Changes to a minibinder against a bacterial SH3 domain-containing protein

The target is an SH3 domain-containing protein from Roseibacillus persicicus.

Target sequence: MKKLTANADYEELDRNPLNLQLGQKVTVGEEDTTWPEWIWCQTDNGLSGYVPKNYLDLENSPQATVTNEFDGTILKVSKGEVIESEFELGGWHWCHDDEGKKGWLPNYLFRHALAE

Starting binder: GKYLSEEQVKRQAKKLKLEYAIENDGKSLSKEEFKEALDELIERNKEKGFPYNEEVAELFKKYLQ

The two are predicted to dock like this:
């Protein structure tokens, strides 16, 4: 884990995060136009969102099977807030704040942040 | 041509807005920067094969604000 400082405010607009369980079946769409390692997923119950391609078996696209549990929560931060990054995937960090909340934050939020 | 989904518009606009905020010490886009950001989003997407679309441009404006 490494500490990163948010260089701007960041907040996800209102929507339900997509959560996926190991072995779950989903239908995939197009790659994200900005982060091509992420792909559009839609569940049988109508939830949707971008998911790392690494978390999916895409052999039978557009049908896919989830190969890693995914929590699509986006973290809210204020400029200057220090957060801990567990890992980076496809231009996004999976982070913890000091209240124990977890979620994704985009890499550009951490301007010139180097691994420490 | 193709059209961007609202989710793609949102993600692109928020990224560019964030990049401007980082360079501007967290400040909101000025009127000039708003216009520059909007023009850049339109141009980048033309290069990706998404021609100008008025409805998409209005969504870019929504998410740049």
């Amino acid at each position: 884990m490494k500490k990163l400082t948010a260089n701007a405010d960041y907040e996800e607009l209102d929507r339900n995060p997509l959560n996926l369980q190991l072995g779950q079946k989903v239908t995939v769409g197009e790659e994200d136009t900005t982060w091509p390692e992420w792909i559009w997923c839609q569940t049988d119950n109508g939830l949707s969102g971008y998911v790392p391609k690494n978390y999916l078996d895409l052999e039978n696209s557009p049908q896919a099977t989830v190969t890693n549990e995914f929590d699509g929560t986006i973290l809210k931060v204020s400029k200057g807030e220090v957060i801990e990054s567990e890992f980076e995937l496809g231009g996004w960090h999976w982070c913890h704040d000091d209240e124990g909340k977890k979620g994704w934050l985009p890499n550009y939020l951490f301007r010139h942040a180097l691994a420490e | 041509g193709k059209y961007l989904s609202e989710e793609q518009v949102k993600r692109q606009a928020k990224k560019l807005k964030l990049e401007y905020a980082i360079e501007n010490d967290g400040k909101s886009l000025s009127k000039e920067e708003f216009k520059e950001a909007l023009d850049e989003l339109i141009e980048r997407n033309k290069e990706k094969g998404f021609p100008y679309n008025e409805e998409v441009a209005e969504l870019f404006k929504k998410y740049l604000q």

Every structure and binding effect described here is computed, not measured.

1. Problem: What do K14R and K15F do to the starting binder, which serves as the first reference? Solution: Predicted binding is greatly reduced, and both changes are dropped. In the binder's first helix, Lys14 touches the target's Tyr10, hydrogen-bonds to its Glu11 backbone and pairs with its Glu12. Binder Lys15 lies against target Thr34, Trp35 and Tyr108. A rigid ring may fit there less well than a flexible lysine, but the candidate cannot be placed reliably on the target, and either change could be responsible.

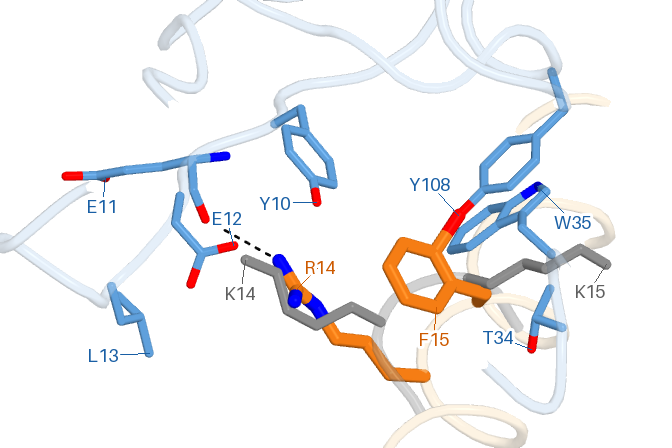
K15F and K14R near target Tyr10, Glu12, Trp35 and Tyr108, with old side chains gray, new ones orange and target residues blue. These views use one predicted model apiece and draw its polar contacts as dashes; the text counts only contacts that most of the models share.

2. Problem: How does the binder fare with E7Q and R11H? Solution: It is a better predicted binder and becomes the reference. Binder Gln7 rests on target Trp40 and Tyr50, as the glutamate does. Binder His11 stays against target Trp35 and Tyr50, replacing arginine's salt bridge to target Asp32 with a hydrogen bond and packing. Binder Gln8 also gains a hydrogen bond to the target's Glu31 backbone. A compact polar ring may suit this partly aromatic, partly acidic patch, though this candidate does not separate the changes.

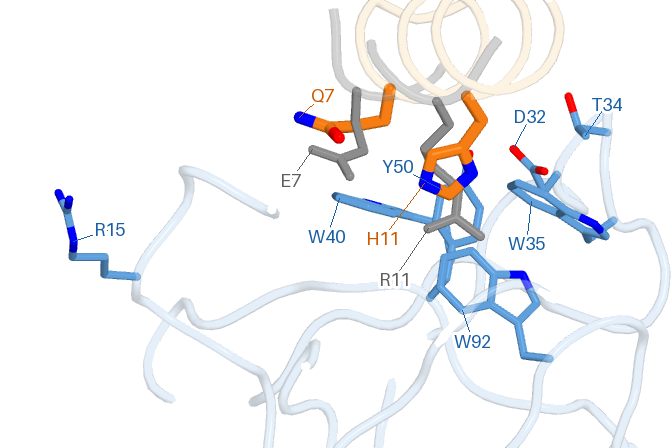
R11H and E7Q beside target Asp32, Trp35, Trp40 and Tyr50.

3. Problem: What follows from S5G, E19D and D25N? Solution: The predicted loss is large, so the reference stays. Binder Ser5 only grazes target Tyr50, but binder Glu19 leans on target Tyr108, and binder Asp25 forms a salt bridge with target Lys79. Shortening one acid and neutralizing the other could weaken these contacts, although no dependable model of the complex confirms it.

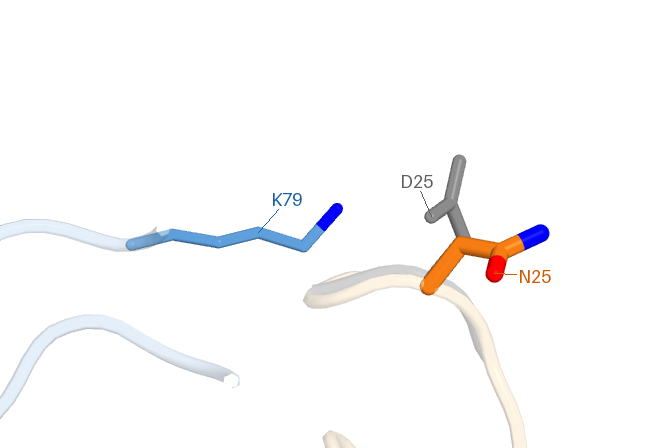
D25N near target Lys79, with the candidate overlaid on the reference's pose.

4. Problem: What is the effect of K14E with E23M? Solution: The pair is predicted to be very harmful and is discarded. In the reference, binder Lys14 hydrogen-bonds to the target's Glu11 backbone, and binder Glu23 touches target Ala113. The candidate's placement is uncertain, but a new negative charge near target Glu11 and Glu12 is plausibly repelled.

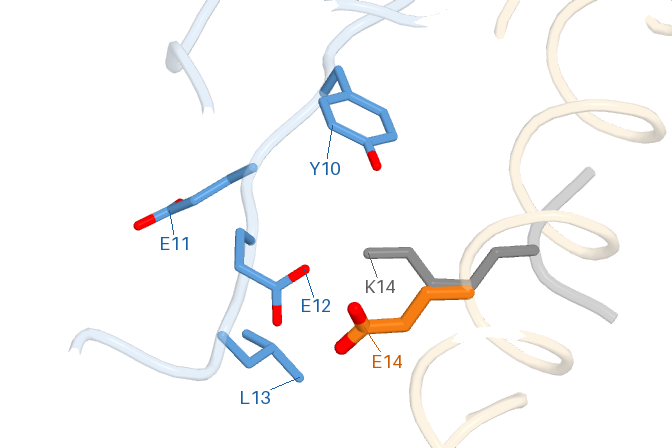
K14E alongside target Tyr10, Glu11, Glu12 and Leu13.

5. Problem: What does L18F do on its own? Solution: Predicted binding is improved, and Phe18 joins the reference. Binder Leu18 contacts target Tyr10, Tyr108 and Leu109; the phenylalanine keeps the latter two and meets target Asn7 and Ala8 in place of Tyr10. Its broader ring probably covers this largely nonpolar patch better. The neighbors adjust too: binder Glu19 gains a salt bridge to target Arg111, which also comes near the like-charged binder Lys15. Binder Ile22 leaves target Asn7 and Leu109, and binder Asp25 loses its bridge to target Lys79.

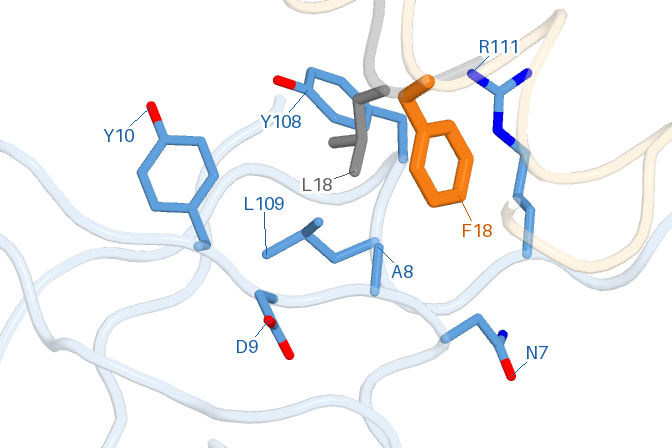
L18F among target Asn7, Ala8, Tyr10, Tyr108 and Leu109.

6. Problem: How do K2Y, K10W and E19Q play out? Solution: They make a far poorer predicted binder, and none is kept. Each removes a salt bridge: binder Lys2 with target Glu30, binder Lys10 with target Glu12, and binder Glu19 with target Arg111. Lost charge pairing is a likely cause, though where the new side chains would sit is unresolved.

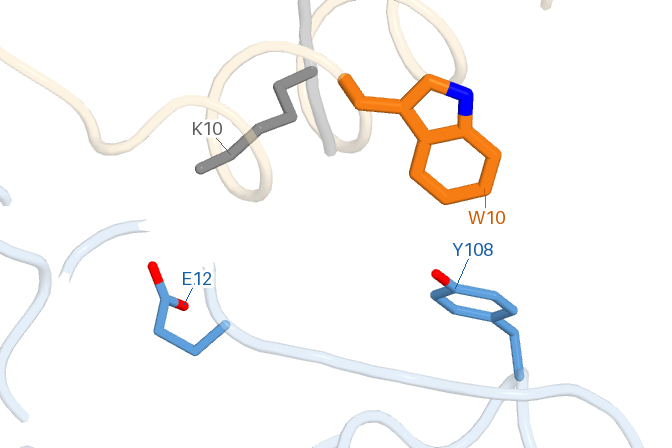
K10W with target Glu12 and Tyr108.

7. Problem: What happens with K14R, K15I and D25N? Solution: Predicted binding is sharply reduced, and the reference holds. Binder Asp25 now hardly reaches target Lys79, so suspicion falls on the binder's lysines: Lys14 by target Tyr10 and Glu11, and Lys15 on target Thr34 and Tyr108. Branched isoleucine may lack lysine's reach. However, no reliable complex emerges, and K14R, shared with candidate 1, could also explain the loss.

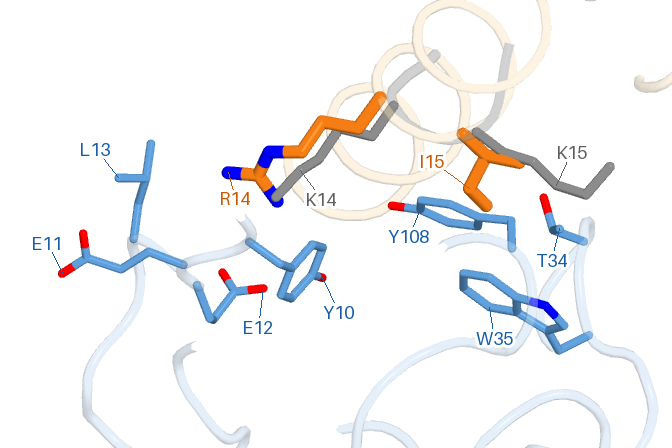
K14R and K15I near target Tyr10, Glu11, Thr34 and Tyr108.

8. Problem: Where do Q12D, F18S and D25Q lead? Solution: They bring a large predicted loss and are set aside. Binder Gln12 hydrogen-bonds to target Thr33, binder Phe18 covers the patch around target Tyr108 and Leu109, and binder Asp25 makes little contact. Serine probably leaves that patch bare, and an aspartate at position 12 may sit badly by the target's acidic loop. Both ideas are inferences, as the candidate finds no convincing position.

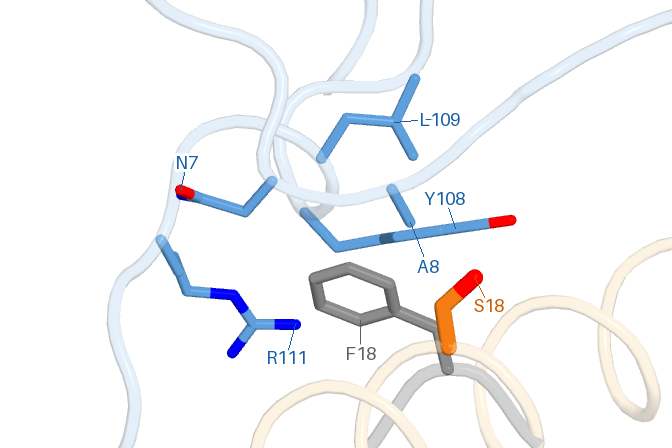
F18S overlaid on the reference's pose, near target Asn7, Ala8, Tyr108 and Leu109.

9. Problem: What comes of F18L, I22M and F50L? Solution: The set is predicted to be strongly harmful and is not adopted. Binder Leu18 touches target Tyr10 and Tyr108, while binder Met22 takes over contacts with target Asn7 and Leu109. In a binder loop, Leu50 only skims target Thr33, on which the phenylalanine rests. Binder Asp25 regains its bridge to target Lys79 as binder Glu19 loses its bridge to target Arg111. Methionine apparently cannot make up for the missing rings.

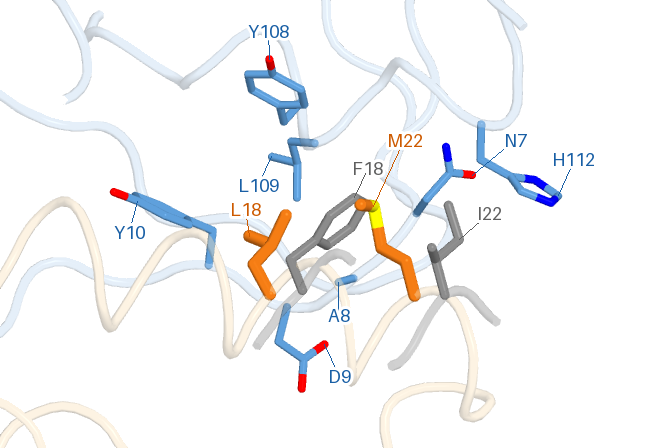
F18L and I22M beside target Asn7, Tyr10, Tyr108 and Leu109.

10. Problem: How does a candidate with Q8I, F18Y and I22L compare? Solution: It is a much poorer predicted binder, leaving the reference in place. Isoleucine cannot reproduce the side-chain hydrogen bond from binder Gln8 to the target's Glu31 backbone. Tyrosine adds a hydroxyl that may crowd the patch by target Ala8 and Leu109, and leucine reshapes the side chain touching target Ala113. Without a trustworthy structure or separate tests, their shares are unknown.

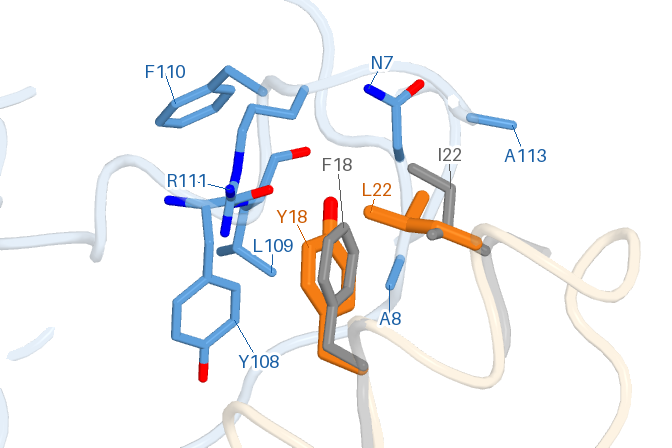
F18Y and I22L superimposed on the reference's pose, with target Ala8, Tyr108, Leu109 and Ala113.

11. Problem: What does E47K alone do? Solution: Predicted binding is essentially unchanged, and the reference keeps Glu47. This position in the binder's second helix makes no lasting target contact with either side chain, which probably explains why its charge can be reversed.

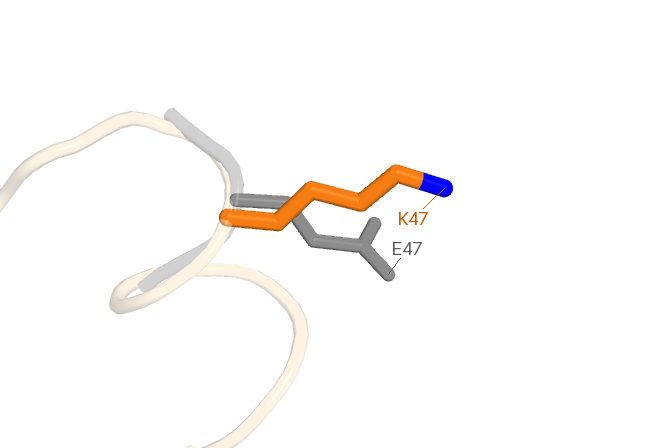
E47K, with no target residue close enough to draw.

12. Problem: What results from H11R, a return to the starting residue? Solution: The predicted loss is large, so the binder keeps His11. Arginine still contacts target Asp32, Trp35 and Tyr50, forms a salt bridge with that aspartate, and even reaches target Trp92. Farther along, though, binder Glu19 loses its bridge to target Arg111 while binder Asp25 pairs with target Lys79. The longer side chain may shift the helix unfavorably. This isolated change shows that extra local contacts need not improve predicted binding.

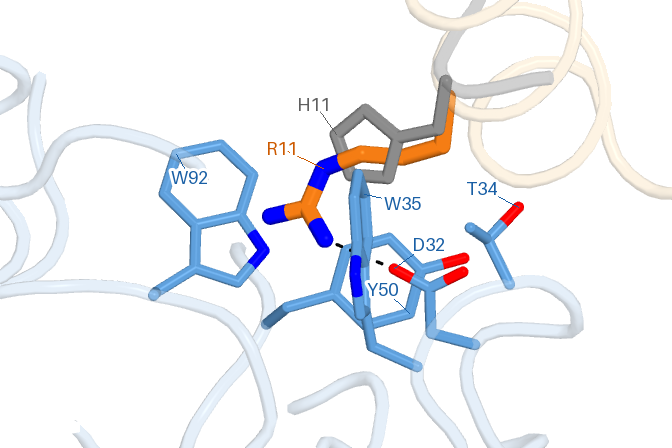
H11R among target Asp32, Trp35, Tyr50 and Trp92.

13. Problem: What do Q8K, I22V and G26P do together? Solution: Predicted binding is heavily reduced, and all are dropped. Lysine may not fit as binder Gln8 does against target Glu31 and Thr33, and valine shortens the side chain meeting target Ala113. Binder Gly26 scarcely contacts target Lys79, but proline could distort its loop. The modelled complex is too uncertain to decide among these causes.

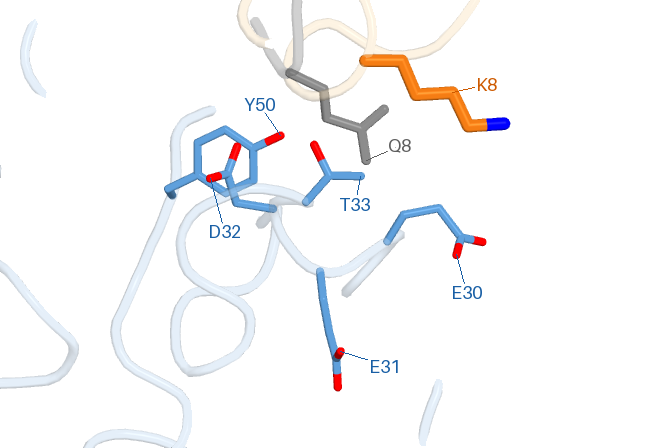
Q8K laid over the reference's pose, near target Glu30, Glu31, Asp32 and Thr33.

14. Problem: How does I22V fare with K31E? Solution: The candidate is a poorer predicted binder and is not carried forward. Binder Ile22 rests on target Ala113, whereas valine merely brushes target His112, and the bridge from binder Glu19 to target Arg111 disappears. Binder position 31, in the second helix, has no stable target contact either way, so the contacts point tentatively to the valine.

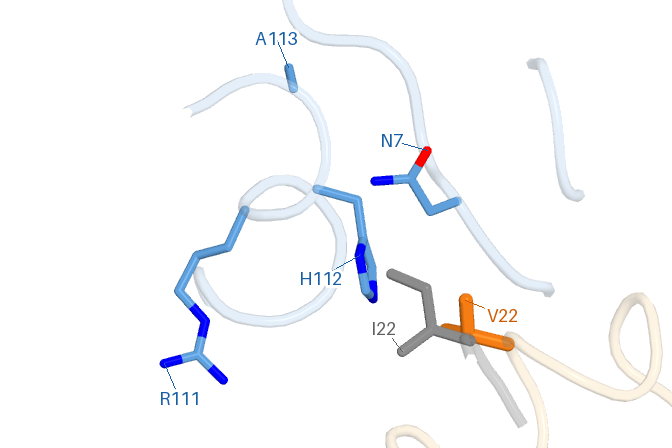
I22V near target Asn7, Arg111, His112 and Ala113.

15. Problem: And how does I22V fare with K14Q? Solution: The pair is predicted to be harmless but no real help, so the reference stays. Binder Gln14 gives up lysine's hydrogen bond to the target's Glu11 backbone. Binder Val22 now nestles against target Asn7, Leu109 and Arg111, with a backbone hydrogen bond to the last, although binder Glu19 loses its salt bridge. Binder Gln12, Lys15 and Phe18 gain contacts with target Thr34, Trp35 and Tyr10, respectively. Gains and losses seem to cancel, and valine's fit appears to depend on the accompanying change.

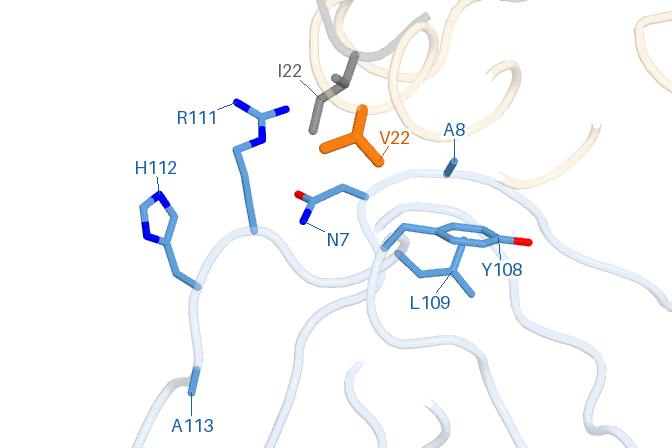
I22V with target Asn7, Ala8, Leu109 and Arg111.

16. Problem: What is the outcome of K14Q, E23D and K31E? Solution: There is a predicted gain, and the candidate becomes the reference. Binder Glu23 lies at the fringe of target Ala113 and Leu114, whereas the shorter Asp23 sits against that leucine and forms a salt bridge with target Arg111. Binder Gln14 makes only glancing contact, and binder Glu31 none that persists. Binder Gln12, Lys15 and Phe18 gain the same contacts as in candidate 15, suggesting that K14Q lets the helix resettle. The new bridge plausibly tips the balance, but E23D is not tested alone.

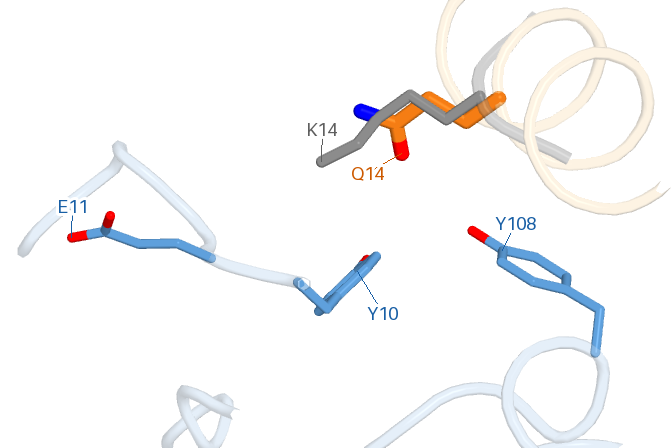
K14Q beside target Tyr10, Glu11 and Tyr108.

17. Problem: What effect do Q7V, H11K and K15I have? Solution: They are predicted to be very harmful, and the reference stands. All alter binder residues lying on target rings: Gln7 on the target's Trp40 and Tyr50, His11 on its Trp35 and Tyr50, and Lys15 on its Trp35 and Tyr108. The candidate has no clear bound position. Valine and isoleucine may reach these rings poorly, and lysine, like arginine, lacks histidine's compact ring.

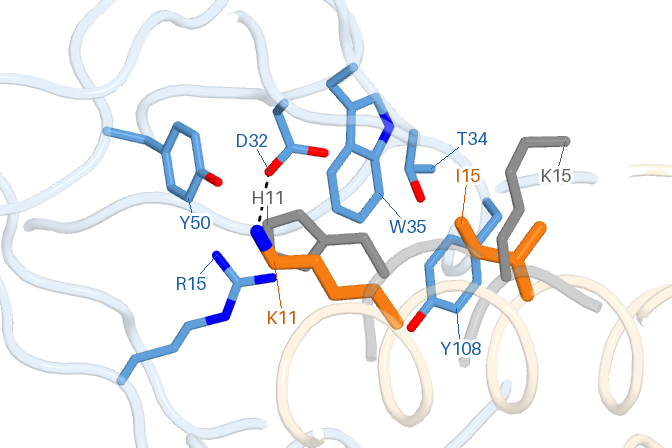
H11K and K15I near target Asp32, Trp35, Tyr50 and Tyr108.

The best design overall is candidate 16, which carries E7Q, R11H, K14Q, L18F, E23D and K31E. It is a far better predicted binder than the start, with a confidently modelled interface.

Final binder: GKYLSEQQVKHQAQKLKFEYAIDNDGKSLSEEEFKEALDELIERNKEKGFPYNEEVAELFKKYLQ

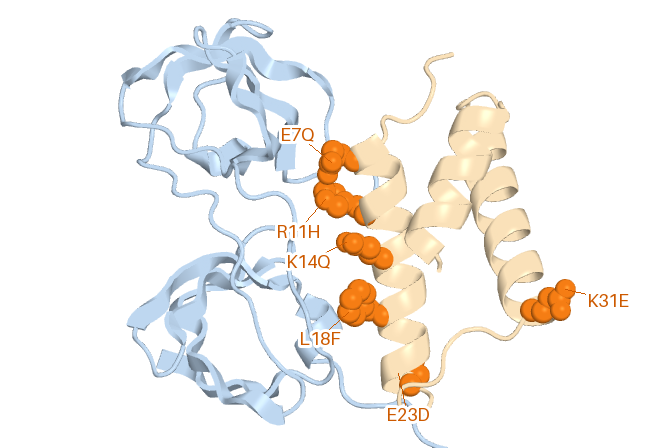
The whole final complex, with the target pale blue, the binder pale orange and side chains that differ from the start as orange spheres.

Against this target, the predictions favor a binder whose first helix carries the interface. The clearest preferences, each supported by a single change, are histidine over arginine at binder position 11, facing target Asp32, Trp35 and Tyr50, and phenylalanine over leucine at position 18, facing target Ala8, Tyr10, Tyr108 and Leu109. Evidence elsewhere comes from combined changes. It favors binder Gln7 and Lys15 lying along target rings, binder Gln8 and Gln12 hydrogen-bonding to the target loop from Glu31 to Thr34, and binder Ile22 and Phe50 supplying nonpolar contact.

Around this core, the predictions favor matched charges: binder Lys2 and Lys10 opposite target Glu30 and Glu12, and binder Glu19 and Asp23 opposite target Arg111. Binder position 14 accepts glutamine, while arginine and glutamate there appear only in candidates with large predicted losses. The predictions also disfavor combinations that strip away the salt bridges, shrink binder Phe18, or put valine or isoleucine at binder positions 7, 8 and 15.